Substitutions in a minibinder against a bacterial thiol:disulfide interchange protein

Target, a bacterial thiol:disulfide interchange protein: MIKHIALALTLAVAPLSSFAAQFVEGKHFTQISDKAPSAQPKLTEFYSFYCHNCFNMETQYLGDIKANLNKNVKFDSKHVDFMNSEIGTEVMRSLAVIQELDAGDKMTHAMFAAIQGDEGANGHGHDHDHSAHEKPELNNRDDIKKVFANNGFDINKYDAIADSKAVNDKIDLWRVQQREFRIQSVPAFIVNDKYAVNMGQVRTLGELIDLINYLAVEHK

Starting minibinder: MKIYFYIKLRKDEDGDPELVAYYFDENGELQKIIYSKEDLKNPEIRKELKEEHGEMFDNLLAQ

Here is the predicted structure of the unmutated complex.
Amino acid sequence: MIKHIALALTLAVAPLSSFAAQFVEGKHFTQISDKAPSAQPKLTEFYSFYCHNCFNMETQYLGDIKANLNKNVKFDSKHVDFMNSEIGTEVMRSLAVIQELDAGDKMTHAMFAAIQGDEGANGHGHDHDHSAHEKPELNNRDDIKKVFANNGFDINKYDAIADSKAVNDKIDLWRVQQREFRIQSVPAFIVNDKYAVNMGQVRTLGELIDLINYLAVEHK
Amino acid sequence: MKIYFYIKLRKDEDGDPELVAYYFDENGELQKIIYSKEDLKNPEIRKELKEEHGEMFDNLLAQ
């Protein structure tokens, strides 16, 4: 009685090792939390509206990354607190307001541009020299509200949203996670609240996207 | 044109600090520029790094 029919079945349906052999913990990614991964697969970008590299990420690469996430992978954004100041906190809070309003990428870009200028390049100086004219500073919440008004948002509700429990809880969480994940450089990509992407270890933008998807839906 | 998206501090083979700035070229391939300890002492290079990387440059040097 010869049979090993069961052996052929396991070979036929075994998933290829996807990217498991390609992507190596400690090289391409690190575990930054001992907690269970988030129930919802997600990519989180930690950034700051003050961060030049973050503005470049937003304008040049983030669209392609988001478009190529597996369909069950959500994207969210969190603002870091490197400024540790009152205005820095209000700028951080403005991202949470954008999210509560569902104001989208247009308002996010407007905040980057208000702080850093167009494309960070500021190609059209109107002054006689480069030191004679400065872009307007955002010094307080009223300056931030002007950015929102200039982009078509009704600012009469800004303060109620900005001071809401929902927004306060968001920024409290973001501060906790910034410390818990030891975020020292932005932009930072965190997957499932558990894995940090080592962006310098990929060879291409395509490989960066593959790594994110691997961590989100294939890696346990 | 080089559009950087990431910068980090690391140590070279002698244990000295160096900054690495990353971008994807037009073929989507990762490229990097490395600034040695000696480069980081140069005021003109520090000015360029501050202009290009802003707050992140300051934060990395401050640890």
């Amino acid at each position: 009685m010869i049979k090993h029919i069961a052996l052929a079945l396991t070979l036929a349906v075994a998933p290829l090792s996807s990217f498991a052999a390609q992507f190596v913990e400690g090289k391409h990614f690190t575990q930054i939390s001992d907690k269970a991964p988030s129930a919802q697969p997600k990519l989180t970008e930690f950034y700051s509206f003050y961060c030049h590299n973050c503005f470049n990420m937003e304008t040049q690469y983030l669209g392609d990354i988001k478009a190529n996430l597996n369909k069950n992978v959500k994207f969210d954004s969190k603002h870091v607190d490197f400024m540790n100041s009152e205005i820095g906190t209000e700028v951080m809070r403005s991202l949470a307001v954008i999210q509560e309003l569902d104001a989208g990428d247009k308002m996010t870009h407007a905040m980057f541009a208000a702080i850093q200028g167009d494309e960070g390049a500021n190609g059209h100086g109107h002054d006689h020299d480069h030191s004679a004219h400065e872009k307007p500073e955002l010094n307080n919440r009223d300056d931030i509200k002007k950015v929102f008004a200039n982009n078509g948002f009704d600012i009469n509700k800004y303060d109620a949203i900005a001071d809401s429990k929902a927004v306060n809880d968001k920024i409290d969480l973001w501060r906790v996670q910034q410390r818990e994940f030891r975020i020292q450089s932005v932009p930072a990509f965190i997957v499932n609240d558990k894995y940090a992407v080592n962006m310098g270890q990929v060879r291409t933008l395509g490989e960066l996207i593959d790594l994110i998807n691997y961590l989100a839906v294939e890696h346990k | 044109m080089k559009i950087y998206f990431y910068i980090k501090l690391r140590k070279d083979e002698d244990g000295d600090p160096e900054l690495v700035a990353y971008y994807f070229d037009e073929n989507g391939e990762l490229q990097k520029i490395i600034y040695s300890k000696e480069d980081l002492k140069n005021p003109e290079i520090r000015k360029e790094l501050k202009e290009e990387h802003g707050e992140m440059f300051d934060n990395l040097l401050a640890q």

All structures and changes in binding described here were predicted by a computational model, and none was measured.

1. The first variant introduced Y4F/M56E into the starting design, where loop residue Y4 made a backbone hydrogen bond to target N56 and helical M56 lay against target F82 and S185. The predicted grip on the target tightened, and this variant became the current lead. F4 kept the backbone bond. E56 contacted target C51, S185 and V186, hydrogen-bonding to S185 and the V186 backbone, while binder G54 gained a backbone bond to target H52. The added polar contacts may explain the gain, although neither substitution was tested alone.

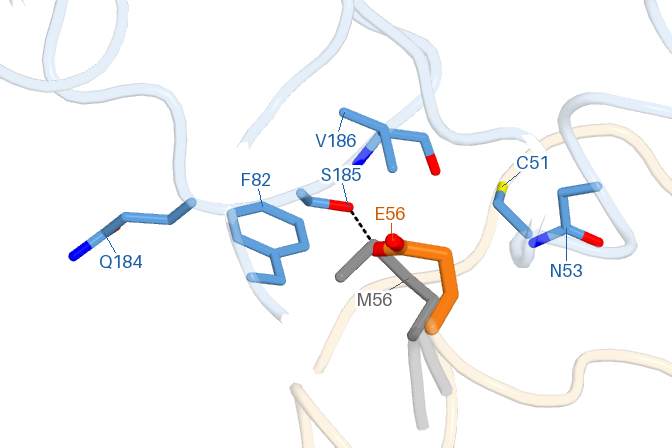
M56E near target C51, F82, S185 and V186, with the old side chain gray, the new one orange and target residues blue. These views use one predicted model apiece and draw its polar contacts as dashes; the text follows the consensus of the predictions, so the two can differ.

2. I3H/F4L altered the binder's N-terminal loop. I3 rested against target N56 and Q60 with a backbone hydrogen bond to Y61, and the F4 backbone bonded to target N56. Applied to the current lead, the pair was predicted to disfavor binding strongly. No reliable complex emerged, so the cause could not be traced to particular contacts.

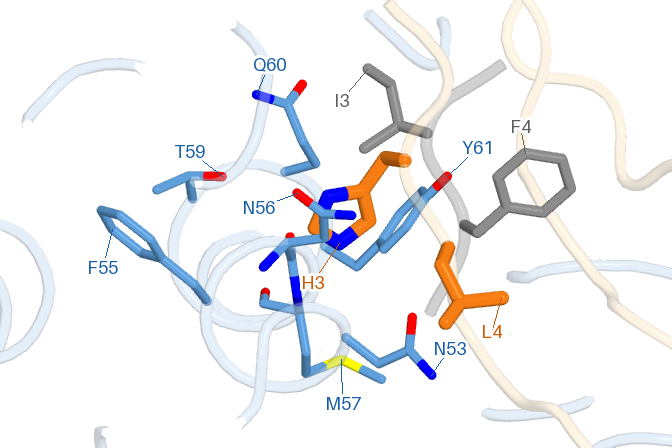
I3H/F4L overlaid on the lead complex, near target N56, Q60 and Y61.

3. F4Y/F24S restored tyrosine beside target N56 and replaced F24, a second-strand residue that contacted target Y61, V202, T204, L205 and L208. Against the current lead, it likely lost on binding by a wide margin. The binder could not be placed with confidence. Because the starting design had accommodated Y4, the likelier cause was that a small, polar serine could not fill the largely hydrophobic site of F24.

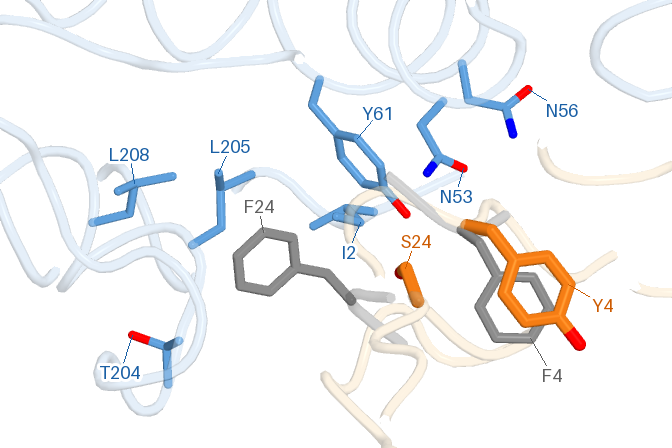
F4Y/F24S overlaid on the lead complex, near target N56, Y61, L205 and L208.

4. I7Q/E29Y changed two strand residues: I7 grazed target N53 and S185, and E29 grazed target R203 and T204. Following these substitutions, the binder was predicted to bind more weakly. Y29 leaned on target T204, whereas Q7 made no lasting contact. Glutamine may have supported the first strand less well than β-branched isoleucine, but the contacts offered no clear explanation.

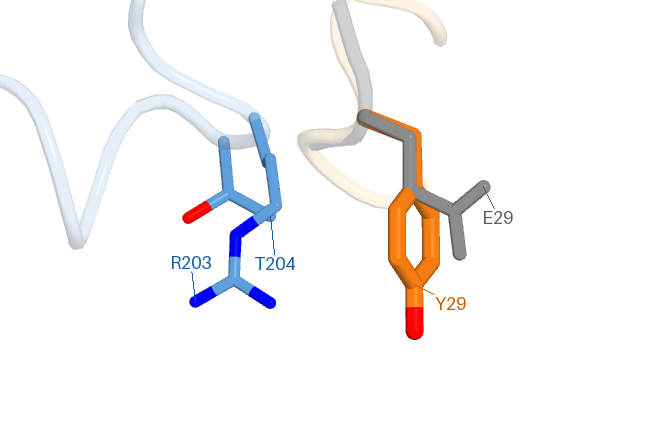
E29Y beside target R203 and T204.

5. Y6I/K8E lay in the first strand, where Y6 contacted target M199 and K8 had no stable partner on the target. Once it was made, the modelled interaction was strengthened, and this variant became the current lead, retaining Y4F/M56E. I6 reached target P187 as well as M199, while E8 made no lasting contact. Isoleucine plausibly suited both the strand and this nonpolar patch, but the charge reversal could also have contributed.

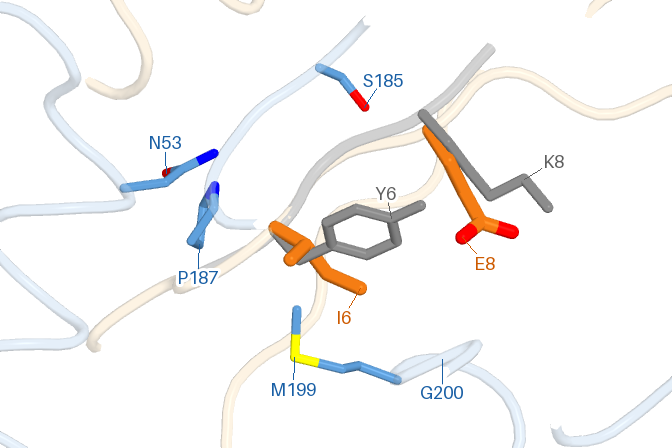
Y6I/K8E with target S185, P187 and M199.

6. I7T/E56S replaced I7, which brushed target N53, and E56, which in the new lead contacted target C51. The computed grip of this variant loosened. The binder shifted, with T7 hydrogen-bonding to target N53 and S56 only skimming target H52. Binder H53 exchanged its bond to target N53 for contact with target H52, I6 left target P187, and G54 lost its bond. The new hydrogen bond apparently did not compensate for the rearrangement.

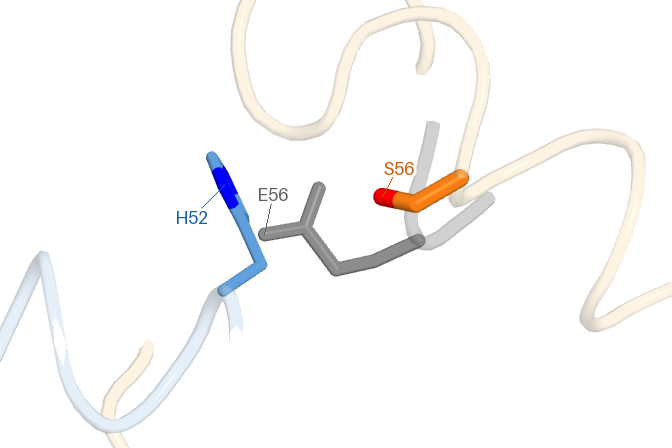
E56S near target H52, with the earlier binder overlaid on the variant complex.

7. I6R/E56H replaced the side chains lying against target P187 and M199 (I6) and target C51 (E56). Applied to the current lead, it disfavored binding in the model. R6 hydrogen-bonded to the backbone of target S185 and P187, and both H56 and the binder's I7 backbone bonded to S185, while the G54 bond disappeared. The cost of drawing arginine out of water, or the removal of glutamate, may have outweighed the added bonds.

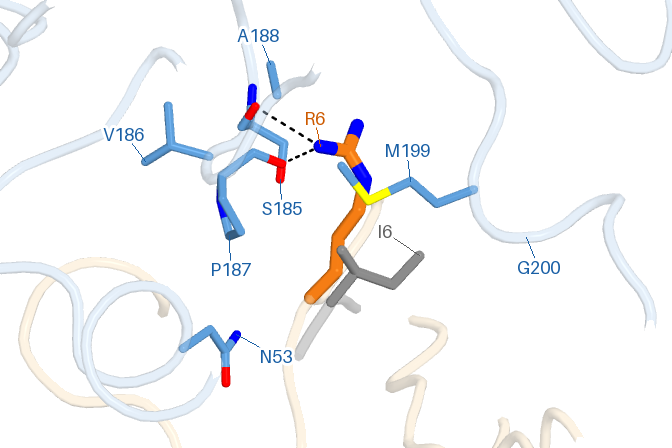
I6R among target S185, P187 and M199.

8. F5L/L30F altered two strands. F5 sat against target M57, Y61 and M199, while L30 contacted target G200 and R203 and paired with the R203 backbone. Against the current lead, the variant was predicted to lose heavily on binding. Its bound arrangement was uncertain. Both substitutions preserved hydrophobicity, suggesting that shape mattered: leucine may have underfilled one site, or phenylalanine crowded the other.

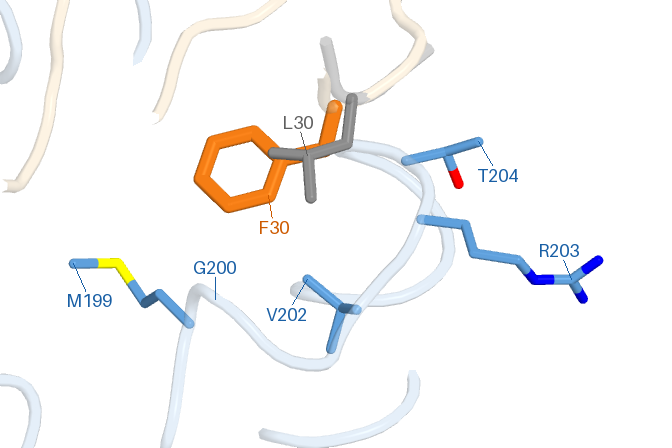
L30F near target G200, V202 and R203.

9. I6D/E52S changed I6, which contacted target P187 and M199, and second-helix E52, which lightly touched target H52 and N56. Following this change, weaker binding was predicted. D6 kept only target M199, S52 grazed target H52 and N53, and the G54 bond was lost. A carboxylate was probably a poor match for the nonpolar patch, although its effect was not isolated.

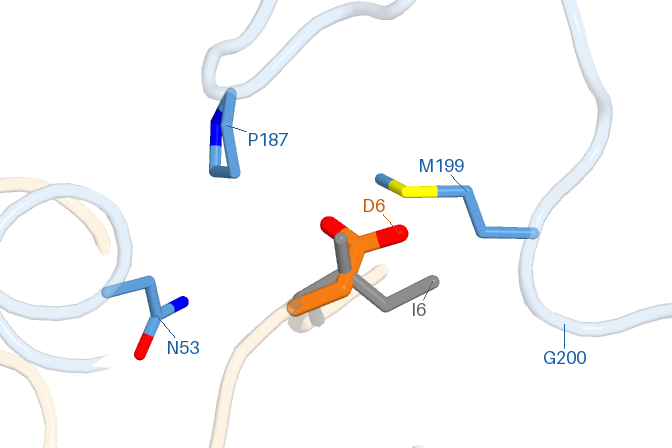
I6D beside target P187 and M199.

10. I6F/E51K again replaced the isoleucine on target P187 and M199, along with E51, which skimmed target H52. With both substitutions made, the predicted interaction was roughly preserved, and the lead was kept. F6 contacted only target M199, K51 had no stable contact, and the G54 bond was absent. Similar losses had accompanied D6, suggesting that nonpolar character at binder position 6 mattered more than reaching P187.

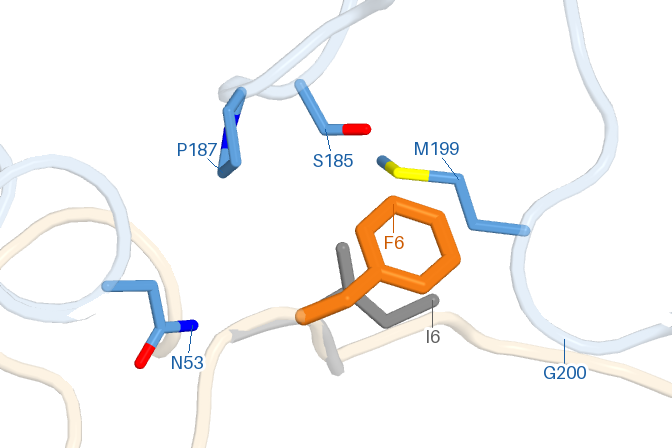
I6F beside target P187 and M199.

11. F24N/H53Y replaced the ring lodged among target Y61, V202, T204, L205 and L208, and the histidine bonded to target N53. The predicted grip loosened sharply. No dependable binding mode was found. Asparagine, like serine, probably matched the hydrophobic site poorly, though the bulkier Y53 may have shared responsibility.

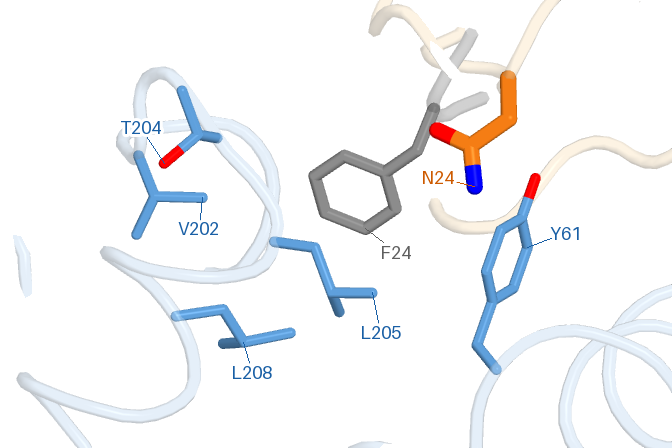
F24N overlaid on the lead complex, among target Y61, V202, L205 and L208.

12. F24R/E29I exchanged the same ring, next to target Y61 and L208, and the glutamate grazing target R203 and T204. Applied to the current lead, it strongly disfavored computed binding. The complex again could not be modelled reliably. Arginine is large but charged, so bulk alone seemed insufficient at binder position 24, although an effect of I29 could not be excluded.

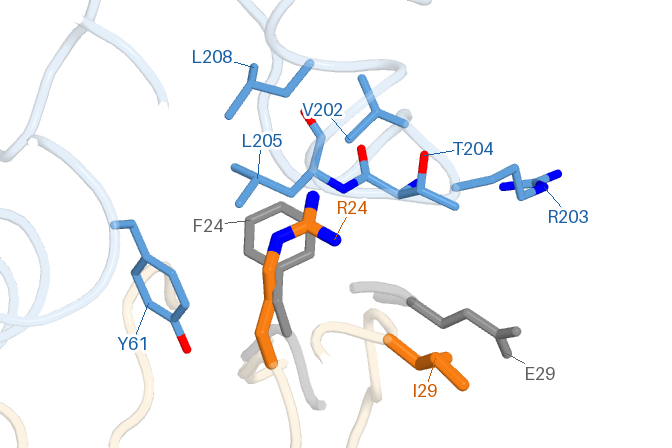
F24R/E29I overlaid on the lead complex, near target Y61, R203, T204 and L208.

13. F5Y/K50S added a hydroxyl to the ring contacting target M57, Y61 and M199, and shortened a helical residue that brushed target H52. Against the current lead, it likely lost on binding by a large margin. Y5 kept those neighbors and hydrogen-bonded to the M199 backbone, but binder L30 left target G200, S50 made no lasting contact, and the G54 bond vanished. The hydroxyl may have been costly to bury, though the contacts did not fully explain so large a drop.

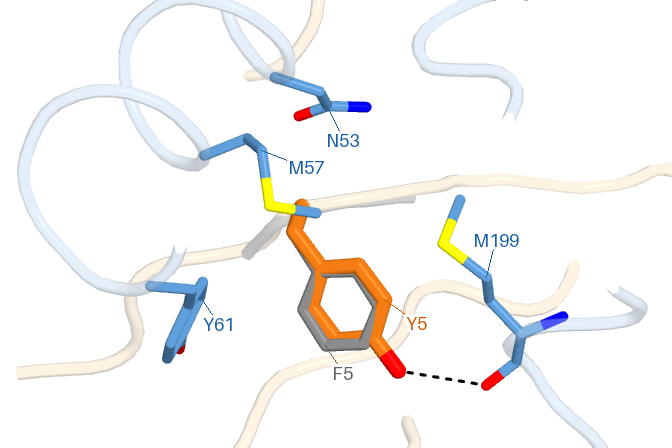
F5Y among target M57, Y61 and M199.

14. E52K/N59L changed two helical residues with only glancing contacts, E52 with target H52 and N56, and N59 with target F82. Following these substitutions, the binder was expected to bind about as strongly as before, and the lead stood. K52 grazed target H52 and N53, L59 had no stable contact, and the G54 bond was lost. Both positions appeared too peripheral to matter much.

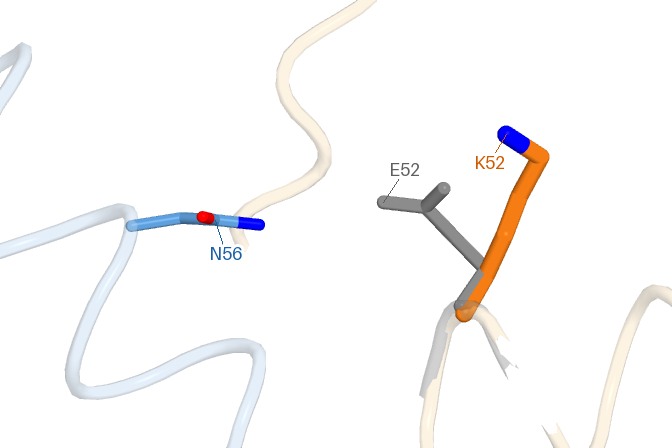
E52K near target N56.

15. K50R/E51K altered neighboring second-helix residues that each skimmed target H52. Once it was made, the modelled interaction remained much as in the current lead, which was retained. K51 still brushed H52, R50 did not, and the G54 bond was absent. Since losing these contacts cost little here, F5Y became the more probable cause of the decline in variant 13.

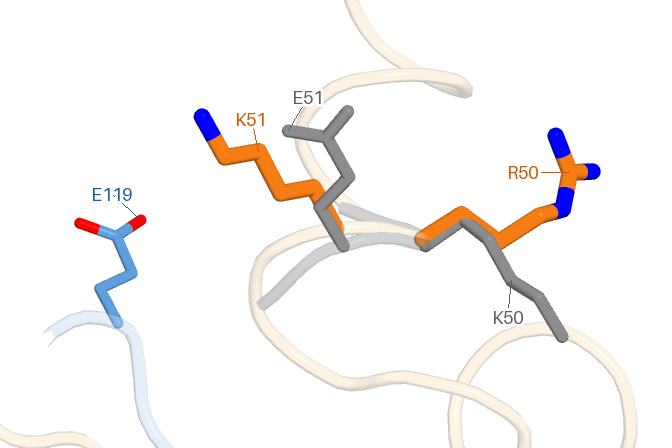
K50R/E51K with target E119.

16. I6Y/E52D returned tyrosine to the position contacting target P187 and M199, and shortened the glutamate grazing target H52 and N56. The predicted grip neither tightened nor loosened appreciably, leaving the lead unchanged. Y6 contacted only target M199, D52 lightly touched target H52, N53 and H126, and the G54 bond was lost. This tolerance of tyrosine cautioned against crediting the gain in variant 5 to isoleucine alone.

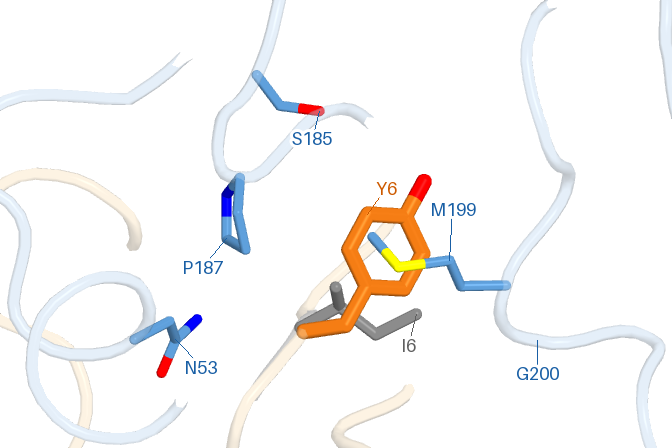
I6Y beside target P187 and M199.

17. I3S/E56K replaced I3, which lay against target N56 and Q60, and E56, which lay against target C51. Applied to the current lead, it was predicted to disfavor binding severely. No trustworthy placement was obtained. Serine may have offered too little packing surface, or lysine may have been ill-suited to a site that accepted glutamate; the two effects could not be separated.

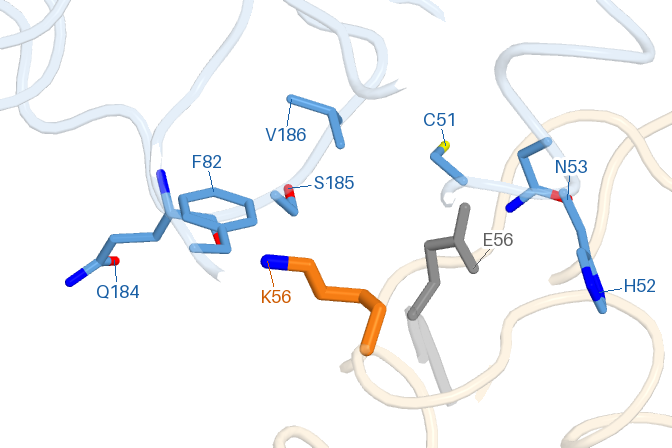
E56K overlaid on the lead complex, near target C51, S185 and V186.

18. I3F/E52D enlarged the side chain resting on target N56 and Q60 and shortened the one skimming target H52 and N56. Against the current lead, it likely tied on binding and was not carried forward. F3 kept the same contacts, including the backbone bond to target Y61, and the D52 backbone bonded to target H52 as the G54 bond was lost. Binder position 3 thus appeared to accept either an aliphatic or an aromatic hydrophobic side chain.

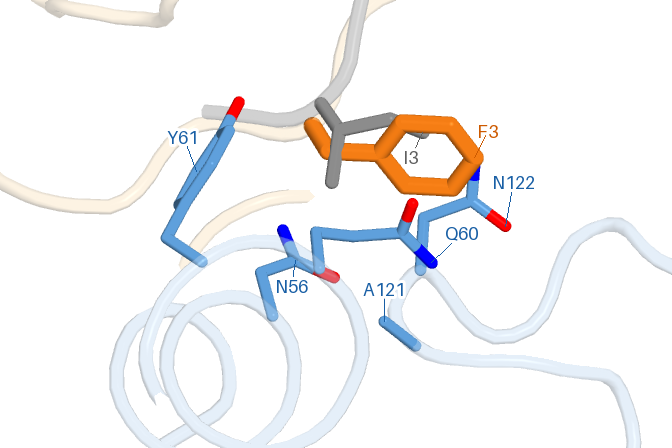
I3F near target N56, Q60 and Y61.

The best design overall was variant 5, which carried Y4F/Y6I/K8E/M56E. Its interface was modelled with confidence, and its predicted binding was far better than that of the starting design.

Final minibinder: MKIFFIIELRKDEDGDPELVAYYFDENGELQKIIYSKEDLKNPEIRKELKEEHGEEFDNLLAQ

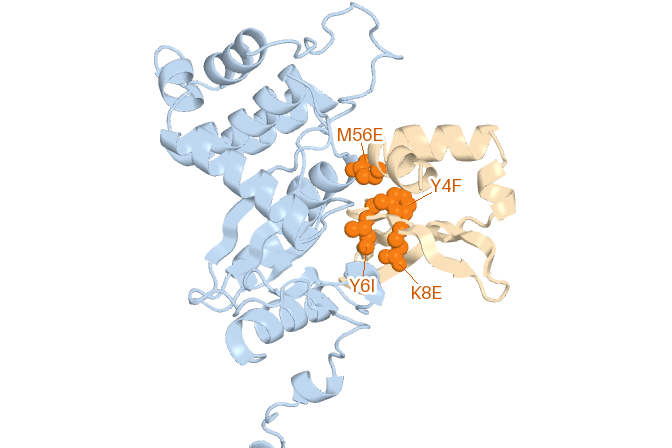
The final complex, with the target pale blue, the binder pale orange and side chains differing from the start shown as orange spheres.

For this target, the predictions favored a hydrophobic center built on two binder phenylalanines: F24 against target Y61, V202, T204, L205 and L208, and F5 against target M57, Y61 and M199. Around them, they favored isoleucine or phenylalanine at binder position 3, isoleucine or an aromatic ring at 6, and retention of I7 and L30. Backbone hydrogen bonds from binder residues 3, 4, 24, 28 and 30 accompanied this packing. On the binder's helices, the preferred design placed glutamate at 56 beside target C51, with E55 against target Y50 and H53 bonded to target N53. Binder positions 50, 51, 52 and 59 tolerated change, and the G54 bond appeared dispensable.

Because substitutions were always paired, these preferences remained inferences. With that caveat, the predictions argued against polar or charged residues at binder position 24, leucine or tyrosine at 5, histidine or serine at 3, a charge at 6, polar residues at 7, and serine, histidine or lysine at 56. They generally favored preserving well-fitted nonpolar contacts over adding hydrogen bonds in the strands.